# Fitting an antibody Fv to an AsnC-type protein

A loop glutamate stood out on the target, an HTH asnC-type domain-containing protein. In the starting model, a tyrosine, an arginine and a histidine from the antibody's heavy chain gathered around it. All structures and binding effects described here were computed, and none was tested experimentally.

Target: MDTIDRRLLALLRHDARAAVADLAIALGVSRGTVTNRMAKLQRDGVIAGYTVRLGAEADPDGIRAWTAIAVEGHQQRVVQALLGEAGIAALHDTNGRWDLLAELRVGSLAELSKVLERVRAIPGVSASETSVHLHSYRT

Starting Fv: VH: EVTLKESGPALVKPTQTLTLTCTFSGFSGSGEGIRAGWIRQPPGKALEWLANIYWLDRKHYNPSLKNRLTISKDTSKNQVVLTMTNMDPVDTATYYCARKDNGDIWVWGQGTMVTVSS VL: DIQMTQSPSSLSASVGDRVTITCLASEDVYGDVAWYQQKPGKAPKLLIYAADNLQSGVPSRFSGSGSGTDYTLTISSLQPEDFATYYCQQEYNGKFTFGGGTKVEIK

This is the structural model for those sequences.
């Protein structure tokens, strides 16, 4: 991946709907070069896809939280149970005071409560601590 | 590579307190991440669990020995310490420490023989 | 507290035999069972973790199975180096419980 590709990716991360003509001007290359580079990056799997970021009022899963989890027992069994939980958008091993860190994305506080109850009920979960996101300054 | 070494007295008199230390070498970080335990084996007998210590200073003890055992960790020295009070000749055993690694597996030390006699 | 009842306490077998050792937990341990091999004067060696996962470097003739309360270690074709004492161990609830051990002796 060369300098043009990296600059193109940075521009697309800022605005994925930027016009090809505007990208070409910003990169100092032809429109054909931009189109060919985007196609190559997508074909090679460097660009895995595109998505939308919803405003708070339009997002059906507008409640976000981080849940830290401690495990006493075999961790992979707990991981598999957590991966089956639809309200968990991301899950990570951590090397600090906690074994796992989960990102929850749900549509209501009632749904959050039910997800957390199921997390605590997973055999081997010895402790959890949840921090609900009150306001996001940058995402 | 993380390695474990048990240290403590080879001989203890009845009624004395045994203090065993498990020292972890090659471990990076603050030591708060240590998950560890102690197991013993009297000569010719089965393995017997003593105590475990986990994240957040969560501790578990063998209920038949819980009033005699204290487990703690010294994060500044990468050590886990077991104290066992009121030692008796029946407590003569090889004492092992163990640590849970990031691969979800417990790794054991070589063990240290402790003899309790007058 | 969880009890682990291991059987048999000893067995005699010949090289090439299939050997089965069982552990019964007093309550569900959710597959958090390990199996150890111990030779005289040595620390226990992990064979199987989480009921059925073979530890790196352990021969494939060793296998584990089970769920709930019933767990089994199988040696499919016993070799001379397998004559040892075997222990099951649960670790589900942050505590360990060891079985009483099974001594495997040459017939």
């Amino acid at each position: 991946m060369d300098t043009i590709d990296r600059r193109l990716l940075a521009l697309l991360r800022h605005d994925a709907r930027a016009a090809v003509a505007d990208l070409a001007i910003a990169l100092g290359v032809s429109r054909g070069t931009v189109t060919n580079r985007m196609a190559k990056l997508q074909r090679d799997g460097v660009i895995a896809g595109y998505t939308v970021r919803l405003g708070a009022e339009a997002d059906p899963d507008g409640i976000r939280a981080w849940t830290a989890i401690a495990v006493e027992g075999h961790q992979q069994r707990v991981v598999q149970a957590l991966l089956g939980e639809a309200g968990i958008a991301a899950l990570h091993d951590t090397n600090g005071r906690w074994d796992l860190l989960a990102e929850l994305r749900v549509g209501s506080l009632a749904e959050l409560s039910k997800v957390l109850e199921r997390v605590r009920a997973i055999p081997g979960v010895s402790a959890s601590e949840t921090s609900v996101h009150l306001h996001s300054y940058r995402t | 590579e993380v390695t474990l070494k048990e240290s403590g007295p080879a001989l203890v008199k009845p009624t004395q307190t045994l203090t065993l230390t498990c020292t972890f070498s090659g471990f990076s970080g603050s030591g708060e991440g240590i998950r560890a335990g102690w197991i013993r084996q009297p000569p010719g007998k089965a393995l017997e669990w003593l105590a475990n210590i986990y994240w957040l200073d969560r501790k578990h003890y063998n209920p038949s020995l819980k009033n005699r055992l204290t487990i703690s960790k010294d994060t500044s020295k990468n050590q886990v310490v077991l104290t066992m009070t009121n030692m008796d000749p029946v407590d003569t055993a090889t004492y092992y420490c163990a640590r849970k690694d990031n691969g979800d597996i417990w790794v054991w030390g070589q063990g240290t023989m402790v003899t309790v006699s007058s | 507290d969880i009890q682990m009842t291991q059987s048999p306490s000893s067995l005699s077998a010949s090289v090439g035999d299939r050997v089965t050792i069982t552990c019964l937990a007093s309550e569900d341990v959710y597959g958090d069972v390990a199996w150890y091999q111990q030779k005289p004067g040595k620390a226990p060696k992990l064979l199987i973790y989480a009921a059925d996962n073979l530890q790196s470097g352990v021969p494939s003739r060793f296998s584990g199975s089970g769920s709930g309360t019933d767990y089994t270690l199988t040696i499919s074709s016993l070799q001379p180096e397998d004559f040892a004492t075997y222990y099951c161990q649960q670790e589900y609830n942050g505590k360990f419980t060891f079985g009483g051990g099974t001594k495997v002796e040459i017939k």

Binder residues carry H: or L: for the heavy or light chain, and target residues have no prefix. Numbering is sequential along each chain and follows no antibody scheme.

Besides that glutamate, Glu72, the heavy chain engaged Gly96 through Asp99. The light chain covered Arg77 and Pro123, and both chains met His74. Each variant was built on the current lead, initially the starting Fv.

## H:Y54H, L:A50Y and L:E91D

H:Tyr54 rested on Glu72 and L:Ala50 on His74, while L:Glu91 grazed Glu72 and Gly73. In the prediction, this set fell far short of the starting Fv. No reliable pose emerged, so contacts could not explain the loss.

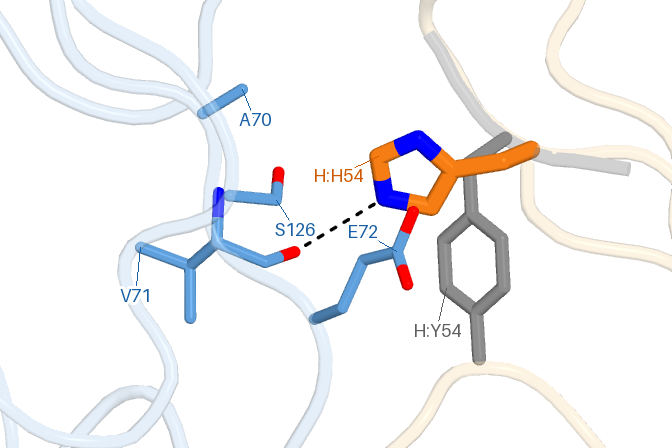
H:Y54H near Glu72 and Ser126, with the old side chain gray, the new one orange and target residues blue. These views use one predicted model apiece and draw its polar contacts as dashes; the text follows the consensus of the predictions, so the two can differ.

## L:G94Y

L:Gly94, in CDR-L3, only brushed Glu72. The tyrosine variant was predicted to bind far worse than the current lead. It could not be placed with confidence, but the loop may need glycine's small size or backbone freedom.

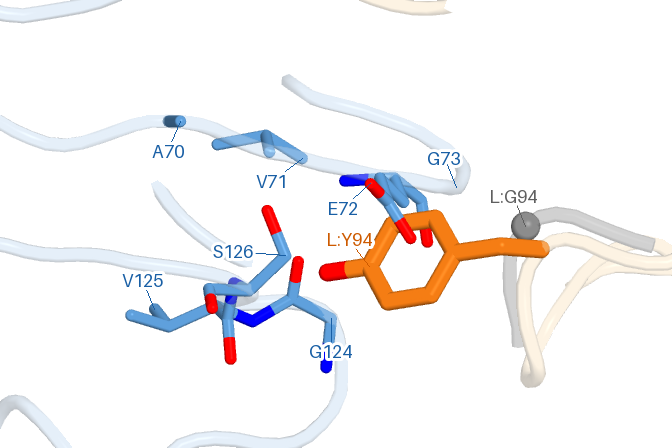
L:G94Y laid onto the earlier design's pose, near Glu72, Gly73 and Gly124.

## L:Y92L

L:Tyr92, also in CDR-L3, lay against Pro123. Predicted affinity increased with leucine, and this variant became the current lead. Leucine kept the proline contact, L:Glu91 settled against Gly73, and both L:Asn93 and L:Gly94 gained main-chain hydrogen bonds with Glu72. The smaller hydrophobic side chain probably let the loop sit closer.

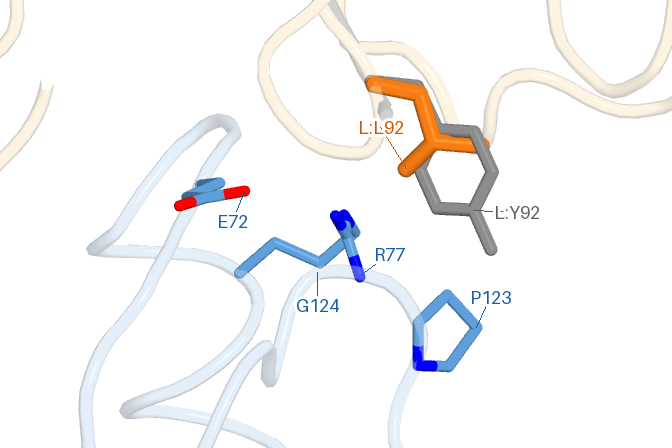
L:Y92L with Arg77, Pro123 and Gly124.

## H:W55K

In the current lead, H:Trp55 of CDR-H2 lay across Asn95 through Trp98. Lysine pushed modelled binding sharply upward and was carried forward. It formed a salt bridge with Asp99, hydrogen-bonded to the backbones of Gly96 and Trp98, and ran alongside Arg97 through Asp99. A carboxylate surrounded by backbone carbonyls likely suited a slimmer, polar residue better than a bulky indole.

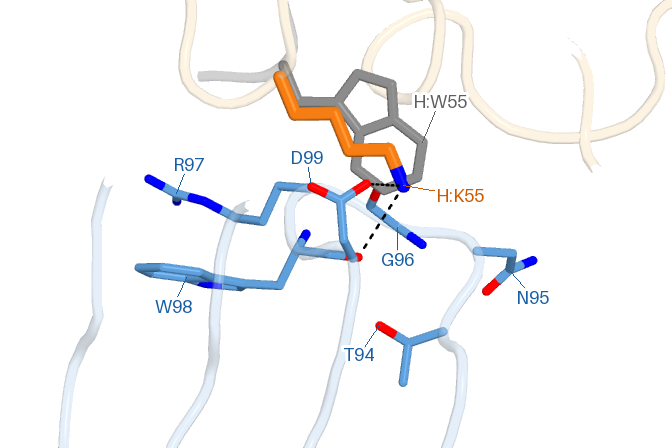
H:W55K beside Gly96, Arg97, Trp98 and Asp99.

## H:R35K, H:K55G and H:L56P

H:Arg35, in CDR-H1, and H:Lys55 both paired with Asp99, while H:Leu56 leaned on Arg97 and Trp98. Together the mutations left computed affinity about unchanged, and the current lead stayed. H:Lys35 kept its salt bridge, but the glycine and proline made no stable contact. H:Arg58 may have compensated, leaving Ser126 to reach Asp99 and the backbones of Val71 and Arg97.

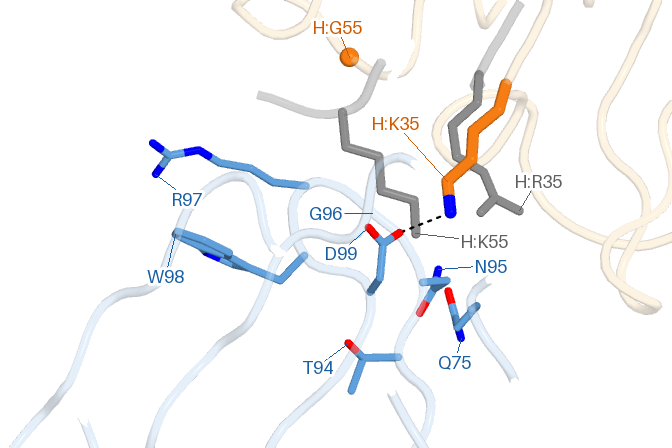
H:K55G and H:R35K near Arg97, Trp98 and Asp99.

## H:R35K, H:K55S and H:H60Y

The same Asp99 partners changed here along with H:His60, a CDR-H2 residue hydrogen-bonded to Glu72. The set roughly matched the current lead in predicted binding and was not kept. H:Lys35 paired with Asp99 and bonded to Gln75 and the Val71 backbone, H:Ser55 hydrogen-bonded to Asp99, and H:Tyr60 preserved the bond to Glu72. In this company, H:55 apparently did not need a positive charge.

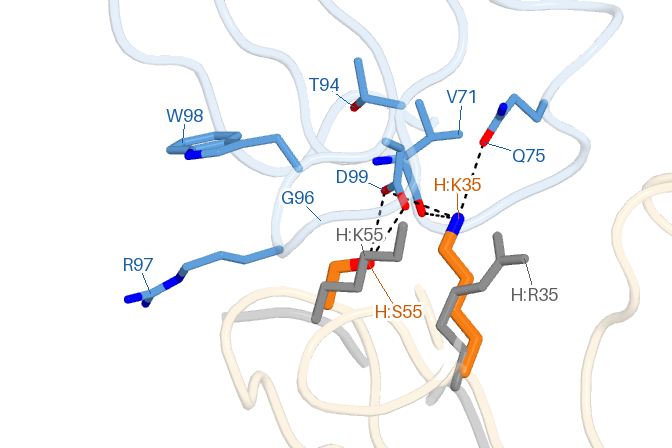
H:K55S and H:R35K with Val71, Gln75 and Asp99.

## H:E32I, L:E91K and L:N93F

H:Glu32, in CDR-H1, skimmed Arg97. L:Glu91 contacted Gly73 and the His74 backbone, and L:Asn93 bonded to the backbones of Glu72 and Gly124. According to the prediction, this variant bound worse than the current lead.

H:Ile32 gained packing against Arg97, but H:Lys91 scarcely reached the target and H:Phe93 lacked the Gly124 bond. The salt bridge from L:Asp32 to Arg77 also disappeared, as did some packing on His74 and Pro123, suggesting a general loosening of the light chain.

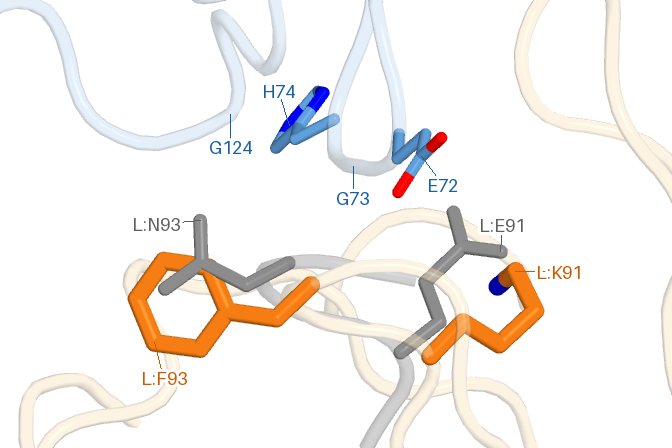
L:N93F and L:E91K near Glu72, His74 and Gly124.

## H:Y54W, L:D32N and L:G94Y

H:Tyr54 and L:Gly94 both contacted Glu72, while L:Asp32 of CDR-L1 held Gly73 and His74 and paired with Arg77. Modelled affinity dropped steeply relative to the current lead. Both new aromatics lay against Glu72, but the main-chain bond from L:94 was gone, and L:Asn32 retained only packing on His74. The lost charge may have contributed, although L:G94Y had already been very damaging alone.

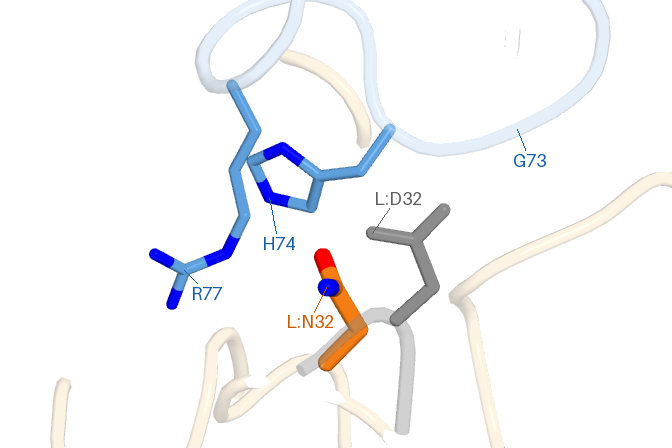
L:D32N with Gly73, His74 and Arg77.

## H:E32L

H:Glu32 had only a glancing contact with Arg97. Leucine moved predicted binding essentially nowhere and was not adopted. It merely brushed Gly96, as one would expect of a position at the rim of the interface.

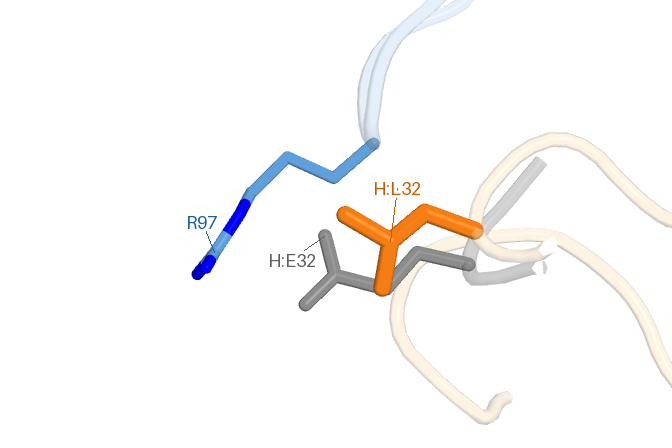
H:E32L near Arg97.

## L:N93L

L:Asn93 bonded to the backbones of Glu72 and Gly124. Replacing it with leucine lowered computed affinity. The main-chain bond with Glu72 survived, but the Gly124 bond vanished, as it had with phenylalanine. The asparagine amide probably supplied an interaction that neither hydrophobic side chain could offer.

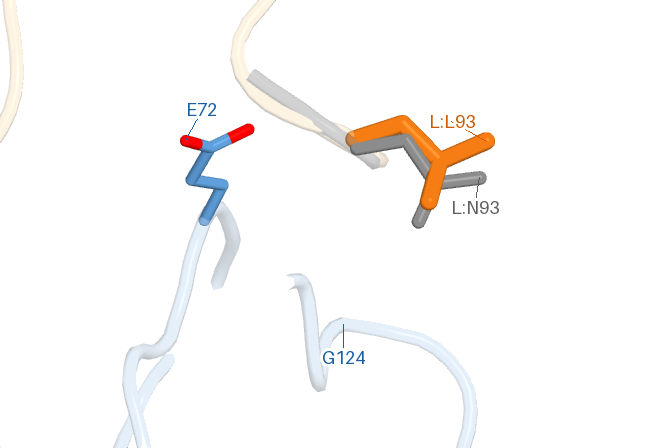
L:N93L with Glu72 and Gly124.

## H:L56V, H:R58Y and L:Y30K

H:Leu56 touched Arg97 and Trp98, and H:Arg58 paired with Glu72 and bonded to Ser126. L:Tyr30, in CDR-L1, covered Arg77 and Pro123. This set underperformed the current lead by a wide predicted margin. With no dependable pose, the cause stayed uncertain. Removing a charged partner of Glu72 and putting lysine near Arg77 were both plausible liabilities.

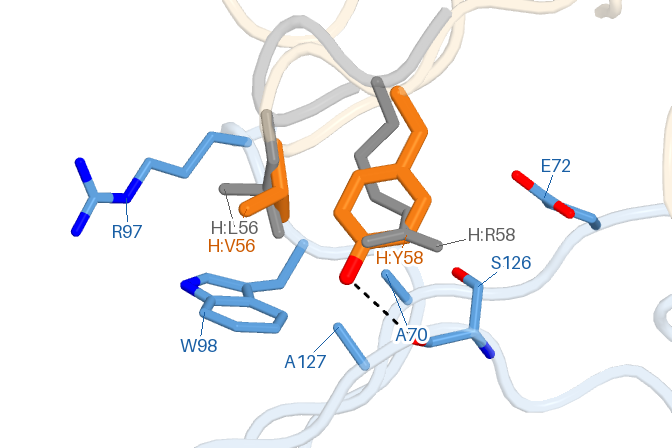
H:L56V and H:R58Y near Glu72, Arg97, Trp98 and Ser126.

## H:Y54I, H:R58H and L:Y30S

H:Tyr54 and H:Arg58 both met Glu72, and L:Tyr30 lay over Arg77 and Pro123. The variant was expected to bind far worse than the current lead. H:Ile54 still touched Glu72, but H:His58 only grazed Ala127, and H:His60 lost its hydrogen bond. L:Ser30 kept just the main-chain bond to Arg77. The shorter side chains apparently gave up more than a new salt bridge from H:Arg35 to Glu72 could restore.

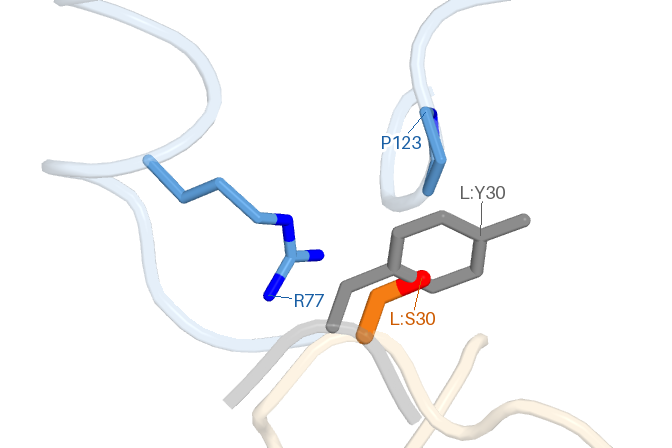
L:Y30S beside Arg77 and Pro123.

## L:V29I

L:Val29, in CDR-L1, made no persistent target contact. Predicted affinity was roughly maintained with isoleucine, and the current lead stood. Isoleucine also stayed clear of the target, and L:Glu91 lost its bond to the His74 backbone at no evident cost.

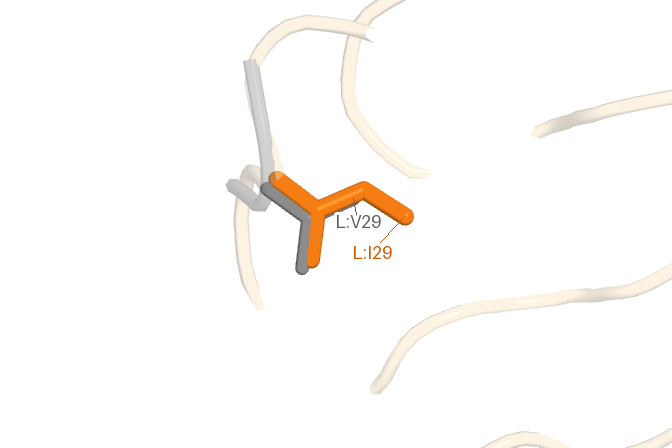
L:V29I, with no target residue close enough to draw.

## L:Y30V, L:D32N and L:G94I

L:Tyr30 and L:Asp32 both engaged Arg77, while L:Gly94 bonded to the Glu72 backbone. These mutations drove modelled binding far downward. H:Tyr54's partner Glu72 now met L:Ile94 through packing instead of a hydrogen bond, L:Val30 kept only its main-chain bond to Arg77, and L:Asn32 hardly reached His74 or Arg77. Added bulk, lost aromatic packing and the missing salt bridge could each have contributed.

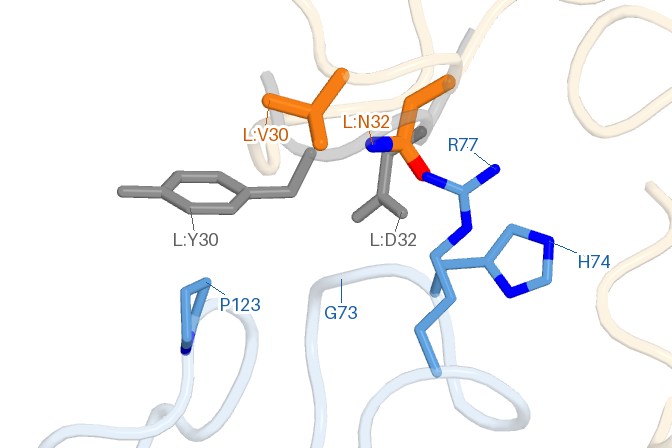
L:D32N and L:Y30V with His74, Arg77 and Pro123.

## H:R35K, H:K55T and H:L56V

H:Arg35 and H:Lys55 shared Asp99, and H:Leu56 rested on Arg97 and Trp98. This combination raised predicted affinity and became the current lead.

H:Lys35 kept the salt bridge and added a bond to the Val71 backbone. H:Thr55 both hydrogen-bonded to Asp99 and packed against it, while H:Val56 retained leucine's contacts and gained a main-chain bond with Arg97. The compact, branched residues may have seated CDR-H2 better, though no mutation was isolated. The gain came despite lost hydrogen bonds from L:Glu91 and L:Gly94.

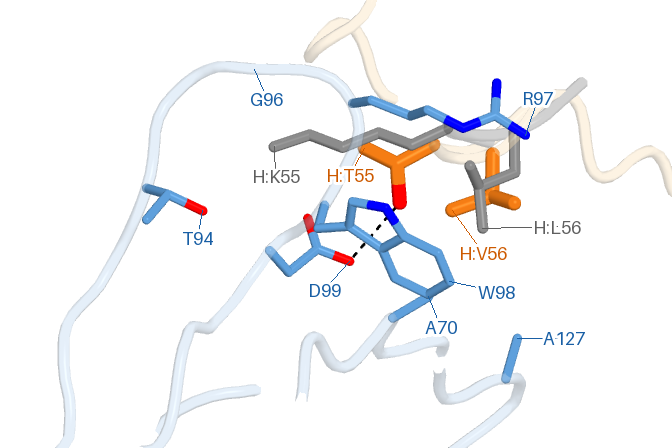
H:K55T and H:L56V beside Arg97, Trp98 and Asp99.

## The resulting design

The best design combined L:Y92L with H:R35K, H:W55T and H:L56V, and was predicted to bind far better than the starting Fv.

Final Fv: VH: EVTLKESGPALVKPTQTLTLTCTFSGFSGSGEGIKAGWIRQPPGKALEWLANIYTVDRKHYNPSLKNRLTISKDTSKNQVVLTMTNMDPVDTATYYCARKDNGDIWVWGQGTMVTVSS VL: DIQMTQSPSSLSASVGDRVTITCLASEDVYGDVAWYQQKPGKAPKLLIYAADNLQSGVPSRFSGSGSGTDYTLTISSLQPEDFATYYCQQELNGKFTFGGGTKVEIK

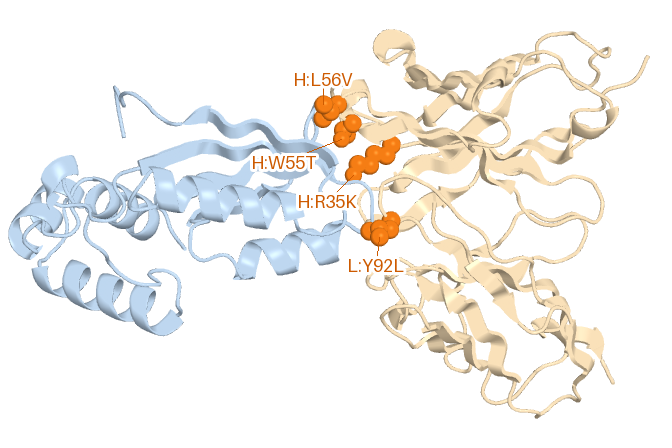
The whole final complex, with the target pale blue, the binder pale orange and side chains that differ from the start as orange spheres.

## What this target wants

Around Asp99, the predictions favored a positive residue at H:35 and something less bulky than tryptophan at H:55. The best arrangement was H:Lys35 with polar H:Thr55 and compact, hydrophobic H:Val56. Against Pro123, they preferred leucine to tyrosine at L:92.

The favored models kept Glu72 among H:Tyr54, H:His60 and positive H:Arg58, and met Arg77 with aromatic L:Tyr30 and acidic L:Asp32. These positions changed only in groups, so their individual worth remained uncertain. H:Lys100 and H:Asp104 in CDR-H3 held Gly73 through Gln76 but were never varied.

The clearest things to avoid were bulk in place of L:Gly94 and a hydrophobic replacement for L:Asn93. Overall, the predictions favored complementary charges at Glu72, Arg77 and Asp99, with neighboring side chains small enough to let the binder's loops approach the target's backbone.